Q: What are the two sequences?

A: The target is a Rho guanine nucleotide exchange factor from Anaerovibrio, possibly just one domain: MYKVKVVTSGFQKDLKGKREKVAHLAEGQYHFRNNKHYVKYNDSDLDKENVIATTIKTDGGKLTIFRRGAVDTEMIFLHGEMTHTSYHTPYGPMELEINTRQLEINMDEVGGQGEIDLFYDLAVNGSPVGEYELHIKISNAGK

The starting binder is a nanobody: QVQLQESGGGLVQPGGSLRLSCAASGTTYGLAFMGWYRQAPGKERELVASIFFDGSKIYAESVEGRFTISRDNVKNTLYLQMNSLKPEDTAMYYCRDRVSNSWGQGTQVTVSS

Predicted structure:
């Protein structure tokens, strides 16, 4: 298990197709077990009362992102494939459709370093809600 | 039909704070996929912040660390807490429901030095 820096950059296409870059730095932990890479970090607002515990899990081909917050979620990404997850939420029953247009995963097998580039579309009960990019850089913080 | 009404804008000095509200009605999935956008005079409308059904959030780089998006599902109201305001934050601010692609009328934020 290593301490790592996790830099995430999210992009969401706006009304005219312009990409808006959003960057976030977090301190997290990396471990490798059962032939899978795990990265855990917390996202928080300024007041620290809205913490979302995030776990990234990958074997190099499949990416799973777990989030624990107001609703616990599991989003599954496979290059060139559509995946589905059904949720019972405070907003009612929801089927989330994830169309992974592109997924590139480059994790160092020794651990503590890697890069994930993800391009996907999201729809809810058949209604598109947007096009997104997620770029994750993981670097060893143990000095 | 979806109705979105922003409020809370105003005139504030640099370094000040404002909290914007967006009262929503008629949304099929509540506040599950909401966002704040802004438009300065002579510029295109741009994303400020988004919040997703699972609570994850996206912020524009220019506001990261200063703005916080949140929601109250009981009141069906979306919020934007804006701290450390700068003159470049001056804009009309809009809330949006991404599922219905509905927009509010906007609320003006003016940061004058």
């Amino acid at each position: 298990m290593y301490k790592v820096k996790v830099v995430t950059s999210g992009f969401q296409k706006d009304l005219k197709g312009k990409r808006e870059k959003v960057a976030h730095l977090a301190e997290g932990q990396y471990h490798f077990r059962n032939n899978k890479h795990y990265v855990k970090y917390n996202d928080s607002d300024l007041d620290k009362e809205n913490v979302i515990a995030t776990t990234i899990k990958t074997d190099g081909g499949k990416l799973t992102i777990f989030r624990r917050g107001a609703v616990d979620t599991e989003m599954i990404f496979l290059h060139g494939e559509m995946t589905h997850t059904s949720y019972h939420t405070p907003y009612g029953p929801m089927e989330l459709e994830i169309n992974t247009r592109q997924l590139e995963i480059n994790m160092d097998e020794v651990g503590g370093q890697g890069e994930i580039d993800l391009f996907y579309d999201l729809a809810v009960n058949g209604s598109p809600v947007g096009e997104y990019e997620l770029h994750i850089k993981i670097s060893n913080a143990g000095k | 039909q979806v109705q979105l009404q922003e409020s809370g804008g105003g005139l504030v000095q640099p370094g000040g704070s404002l909290r914007l509200s967006c009262a929503a009605s008629g949304t099929t999935y509540g506040l599950a996929f909401m966002g704040w956008y802004r438009q300065a005079p002579g510029k295109e409308r741009e994303l400020v912040a988004s919040i997703f059904f699972d609570g994850s959030k996206i912020y524009a780089e220019s506001v990261e660390g200063r703005f916080t998006i949140s929601r109250d599902n009981v009141k069906n109201t979306l919020y934007l807490q804006m701290n450390s305001l700068k003159p470049e934050d001056t804009a009309m601010y809009y809330c949006r429901d991404r599922v219905s692609n509905s927009w509010g009328q906007g609320t003006q934020v003016t940061v004058s030095s």

Q: Where does it sit?

A: Across the target's strands and adjoining loops, which offer hydrophobic residues such as M94, V124 and Y132, and charged ones such as D14, E20 and R67. Numbering is sequential along each chain, with no antibody scheme. All structures and effects on binding here are computed estimates, not measurements. Each trial makes swaps in the best binder so far, the parent.

Q: The first trial is L31V in CDR1, where leucine grazes target Y91. Is it true that this binds more poorly than the parent?

A: No, predicted binding is comparable. Valine makes no steady contact, so leucine's touch probably matters little.

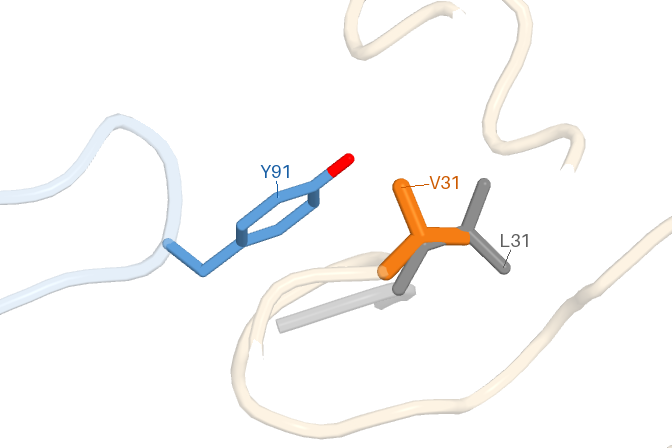
L31V near target Y91, with the old side chain gray, the new one orange and the target's residues blue. These views use one predicted model apiece and draw its polar contacts as dashes; the discussion ignores those that don't recur across predictions.

Q: CDR1's F33 rests against target V124 and V129. What is the verdict on F33S?

A: Very unfavourable: predicted binding drops sharply, and no reliable pose emerges. Small, polar serine presumably cannot cover that hydrophobic patch.

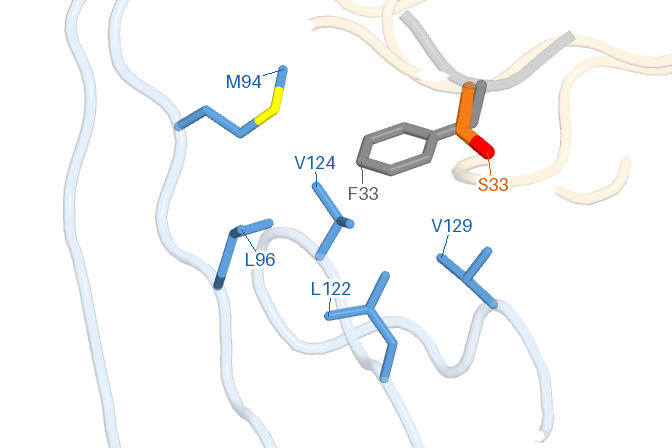
F33S with target L122, V124 and V129.

Q: CDR2's F53 nestles among target T73, Y87, M94 and L96, while CDR3's R98 hydrogen-bonds to the target's V129 backbone. Gain, loss or no change from F53L/R98K?

A: Essentially no predicted change. Leucine trades target L96 for V71, while lysine lies against V129 and hydrogen-bonds to Q12. Both keep their chemical character, which may suffice.

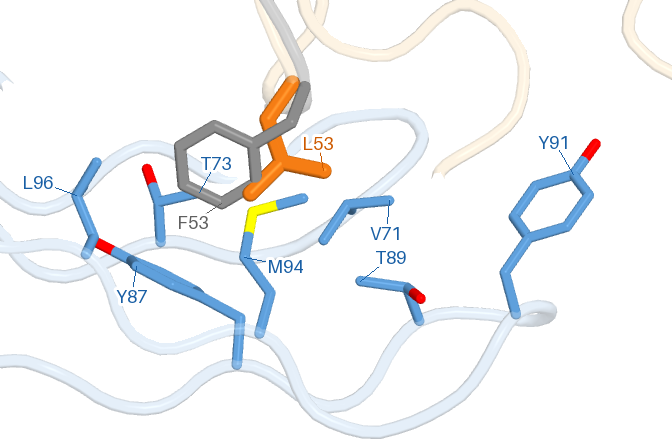
F53L with target V71, T73, Y87, M94 and L96.

Q: CDR1's G30 skims target Y91. Does G30Y weaken binding?

A: No, it is expected to bind about as well. Tyrosine reaches target T89, but binder Y29 loses target M94, perhaps offsetting that.

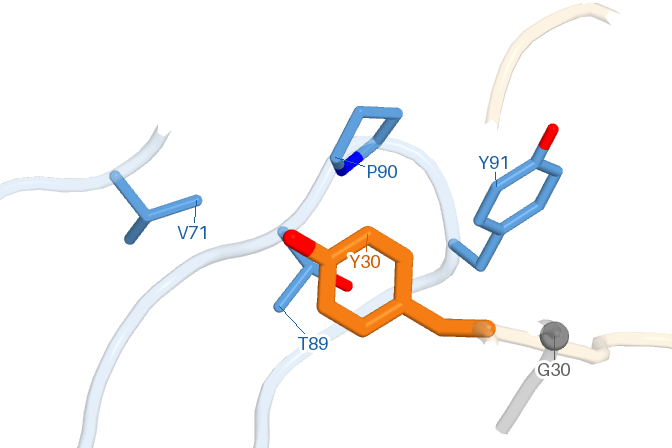
G30Y with target T89 and Y91.

Q: CDR2's S56 lies at the fringe of target I52 and R67. How would you judge S56A?

A: Favourable: predicted binding rises, and this becomes the parent. Alanine settles against target R67, and binder Y59 gains a backbone hydrogen bond with target A23. Shedding the hydroxyl may let CDR2 sit closer.

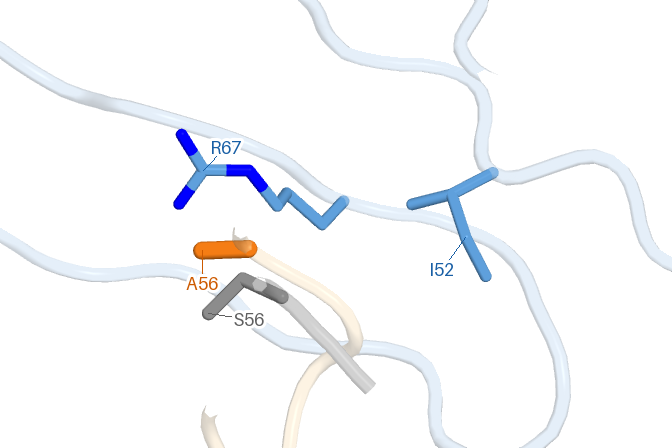
S56A with target I52 and R67.

Q: F53 occupies its hydrophobic pocket, and CDR2's K57 forms a salt bridge with target D45. Gain, loss or no change from F53I/K57R?

A: A predicted loss. Isoleucine touches only target V71 and M94, and arginine leaves D45 for L46. The pose shifts, breaking the contacts gained at binder A56 and Y59. Either swap could be responsible.

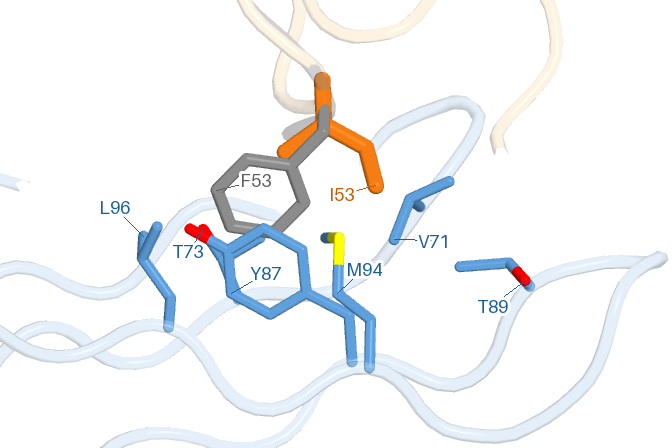
F53I with target V71, Y87, M94 and L96.

Q: CDR1's T28 hardly reaches target Y91. Is T28M a poorer binder?

A: No, the prediction is similar. Methionine stays just as peripheral, so its length apparently adds nothing.

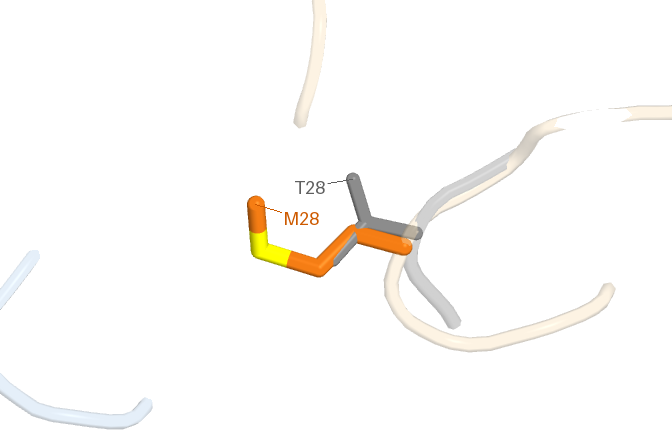
T28M, with no target residue close enough to be drawn.

Q: CDR2's F52 leans on target Y132, and K57 pairs with target D45. Your verdict on F52L/K57R?

A: Unfavourable: modelled binding falls. Leucine keeps Y132, but arginine forms no salt bridge, and the shifted pose again loses the binder's A56 and Y59 contacts. The lost charge pair may contribute.

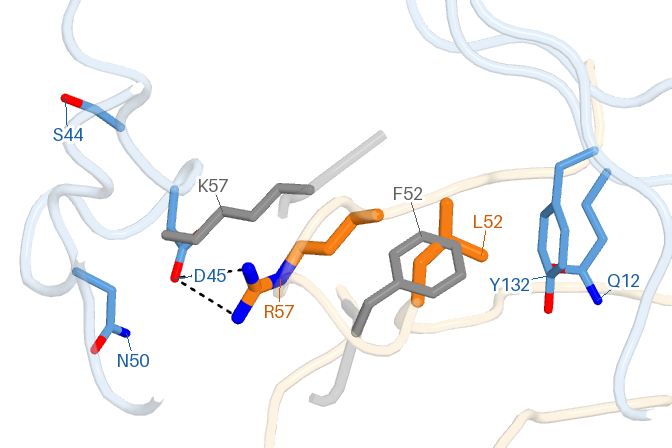
K57R and F52L with target D45, N50 and Y132.

Q: Take F53I alone, replacing the ring that meets target T73, Y87, M94 and L96. Gain, loss or no change?

A: A predicted loss. Isoleucine again reaches only V71 and M94, and the pose moves. Since leucine was tolerated alongside R98K, shape probably matters: isoleucine branches next to the backbone and may fill the pocket poorly.

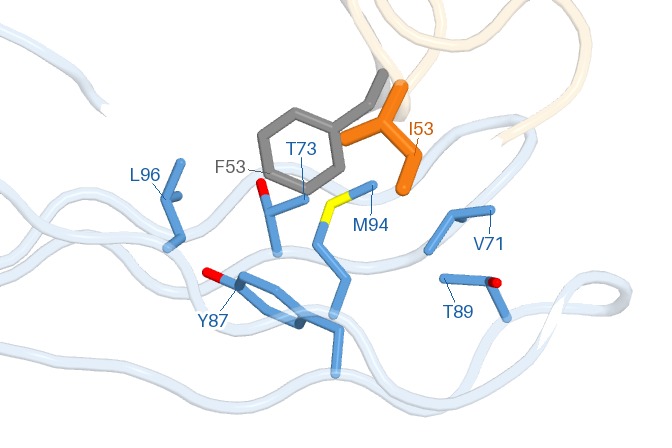
F53I with target V71, T73, Y87, M94 and L96.

Q: In this parent, R98 only brushes target Q12, D14, E20 and V129. Does R98W bind less well?

A: Yes, according to the prediction. Tryptophan lies against Q12, but the binder's A56 and Y59 contacts disappear. A flexible positive side chain, arginine or lysine, may suit these acidic surroundings better than a bulky ring.

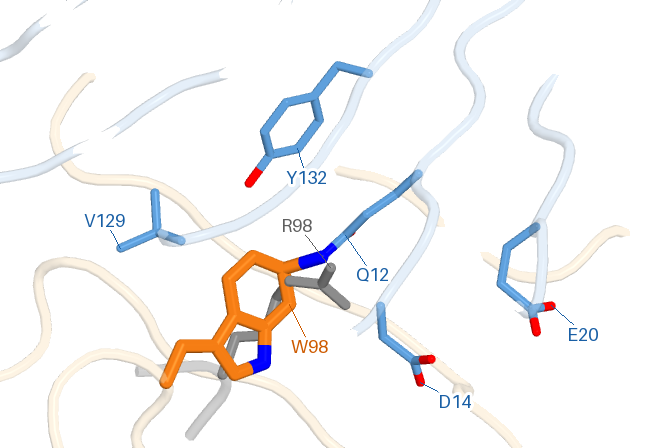
R98W with target Q12, D14, E20 and V129.

Q: CDR2's D54 touches target T73 and forms a salt bridge with R67. How does D54E rate?

A: Very unfavourably: predicted binding falls steeply, with no dependable pose. The charge is unchanged, so the extra methylene probably overshoots a tight fit.

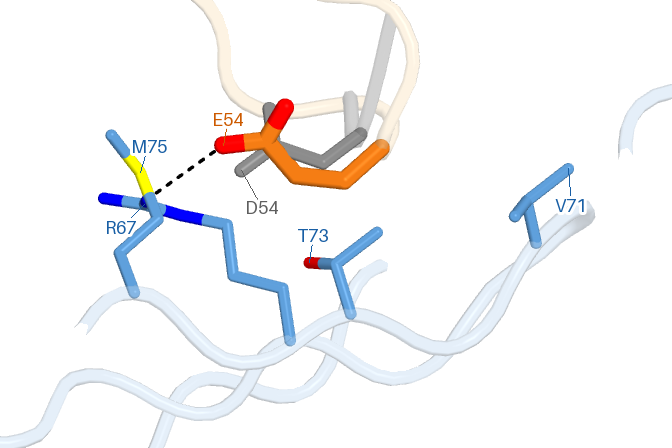
D54E with target R67 and T73.

Q: K57 pairs with target D45, and CDR2's Y59 bonds backbone to backbone with target A23. Gain, loss or no change from K57R/Y59N?

A: A predicted gain, and both swaps carry forward. Arginine now forms a salt bridge with target D43 and a hydrogen bond to the S44 backbone, while asparagine preserves the A23 bond. Asparagine might help arginine settle differently, but neither swap is tried alone.

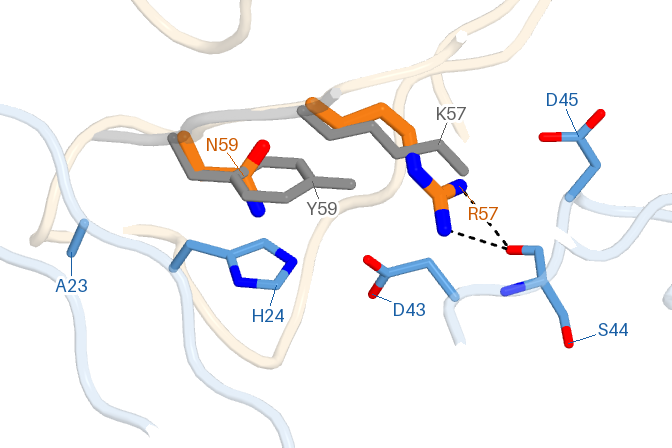
K57R and Y59N with target A23, D43, S44 and D45.

Q: Between them, I58 lies against target V22 and A23. Does I58Y bind more weakly than the parent?

A: No, it is predicted to bind more strongly and becomes the parent. Tyrosine spans target V22, H24 and L134, and binder Y37 gains a hydrogen bond to target E20. The broader ring probably covers more of the strand surface.

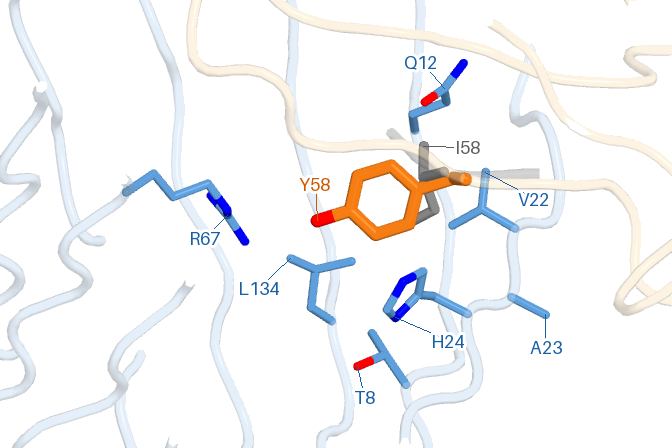
I58Y with target V22, H24 and L134.

Q: F52 still rests on target Y132. What is the verdict on F52L alone?

A: Neutral: predicted binding is flat, so phenylalanine stays. Leucine keeps the contact, suggesting that an aromatic ring is optional. That casts suspicion on K57R in the earlier F52L/K57R trial, although the parent differed.

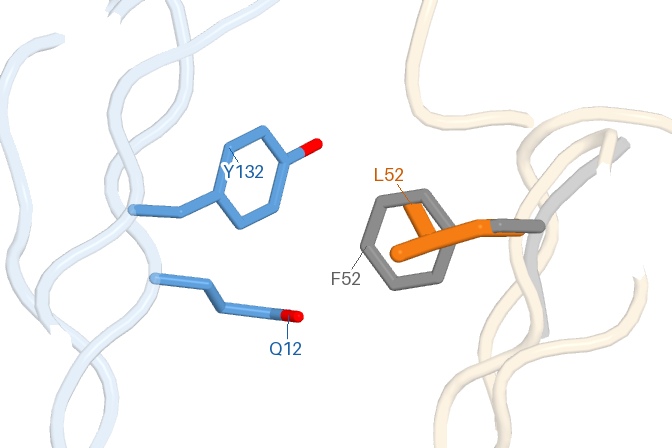
F52L with target Q12 and Y132.

Q: CDR3's R96 forms salt bridges with target D14 and E20. Gain, loss or no change from R96Q?

A: A predicted loss. Glutamine holds no steady contact, probably because it lacks the charge and reach to engage the acidic pair.

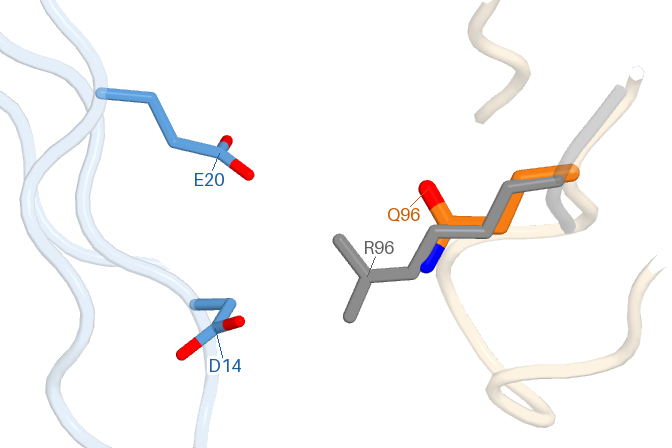
R96Q with target D14 and E20.

Q: L31 still only grazes target Y91. Is L31P a weaker binder?

A: Yes, it is expected to be. Proline sits against Y91, so contacts don't explain the drop. As valine was tolerated earlier, proline's rigid backbone may distort CDR1.

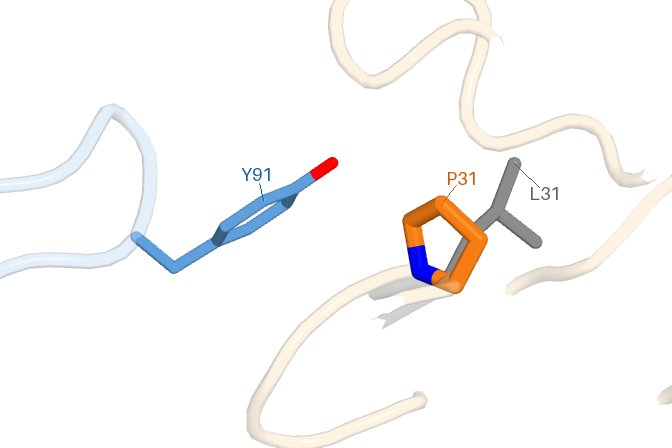
L31P with target Y91.

Q: Which design is best overall?

A: The one carrying S56A/K57R/I58Y/Y59N, with a confidently modelled interface and far better predicted binding than the start: QVQLQESGGGLVQPGGSLRLSCAASGTTYGLAFMGWYRQAPGKERELVASIFFDGARYNAESVEGRFTISRDNVKNTLYLQMNSLKPEDTAMYYCRDRVSNSWGQGTQVTVSS

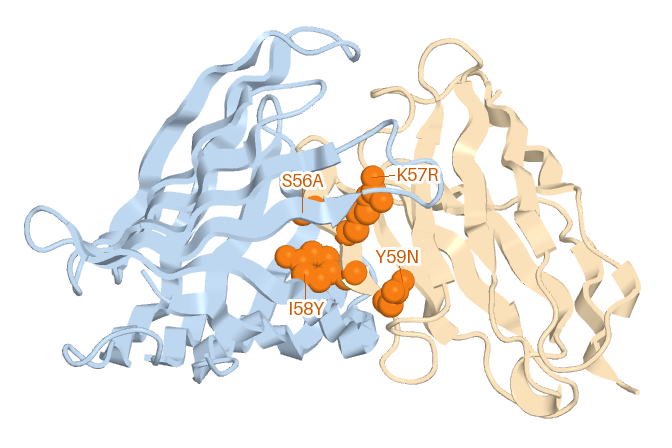
The final complex, target pale blue and binder pale orange, with side chains changed from the start as orange spheres.

Q: What does this target want from a binder?

A: The predictions favor hydrophobic cover: binder F33 on target V124, F53 among target Y87, M94 and L96, a broad ring at 58 across target V22, H24 and L134, and phenylalanine or leucine at 52 against target Y132. They favor matched charges too, with the binder's short D54 at target R67 and its R96 and R98 near the target's acidic D14 and E20.

Alanine is preferred to serine at binder 56, and the backbone bond from 59 to target A23 accompanies every predicted gain. Binder R57 and N59 are supported only as a pair, and R57's salt bridge is absent from the final model.

The swaps to avoid, by these predictions, are F33S and D54E above all, then F53I, R96Q, R98W and L31P. Extra bulk at binder 28 or 30 brings no expected benefit.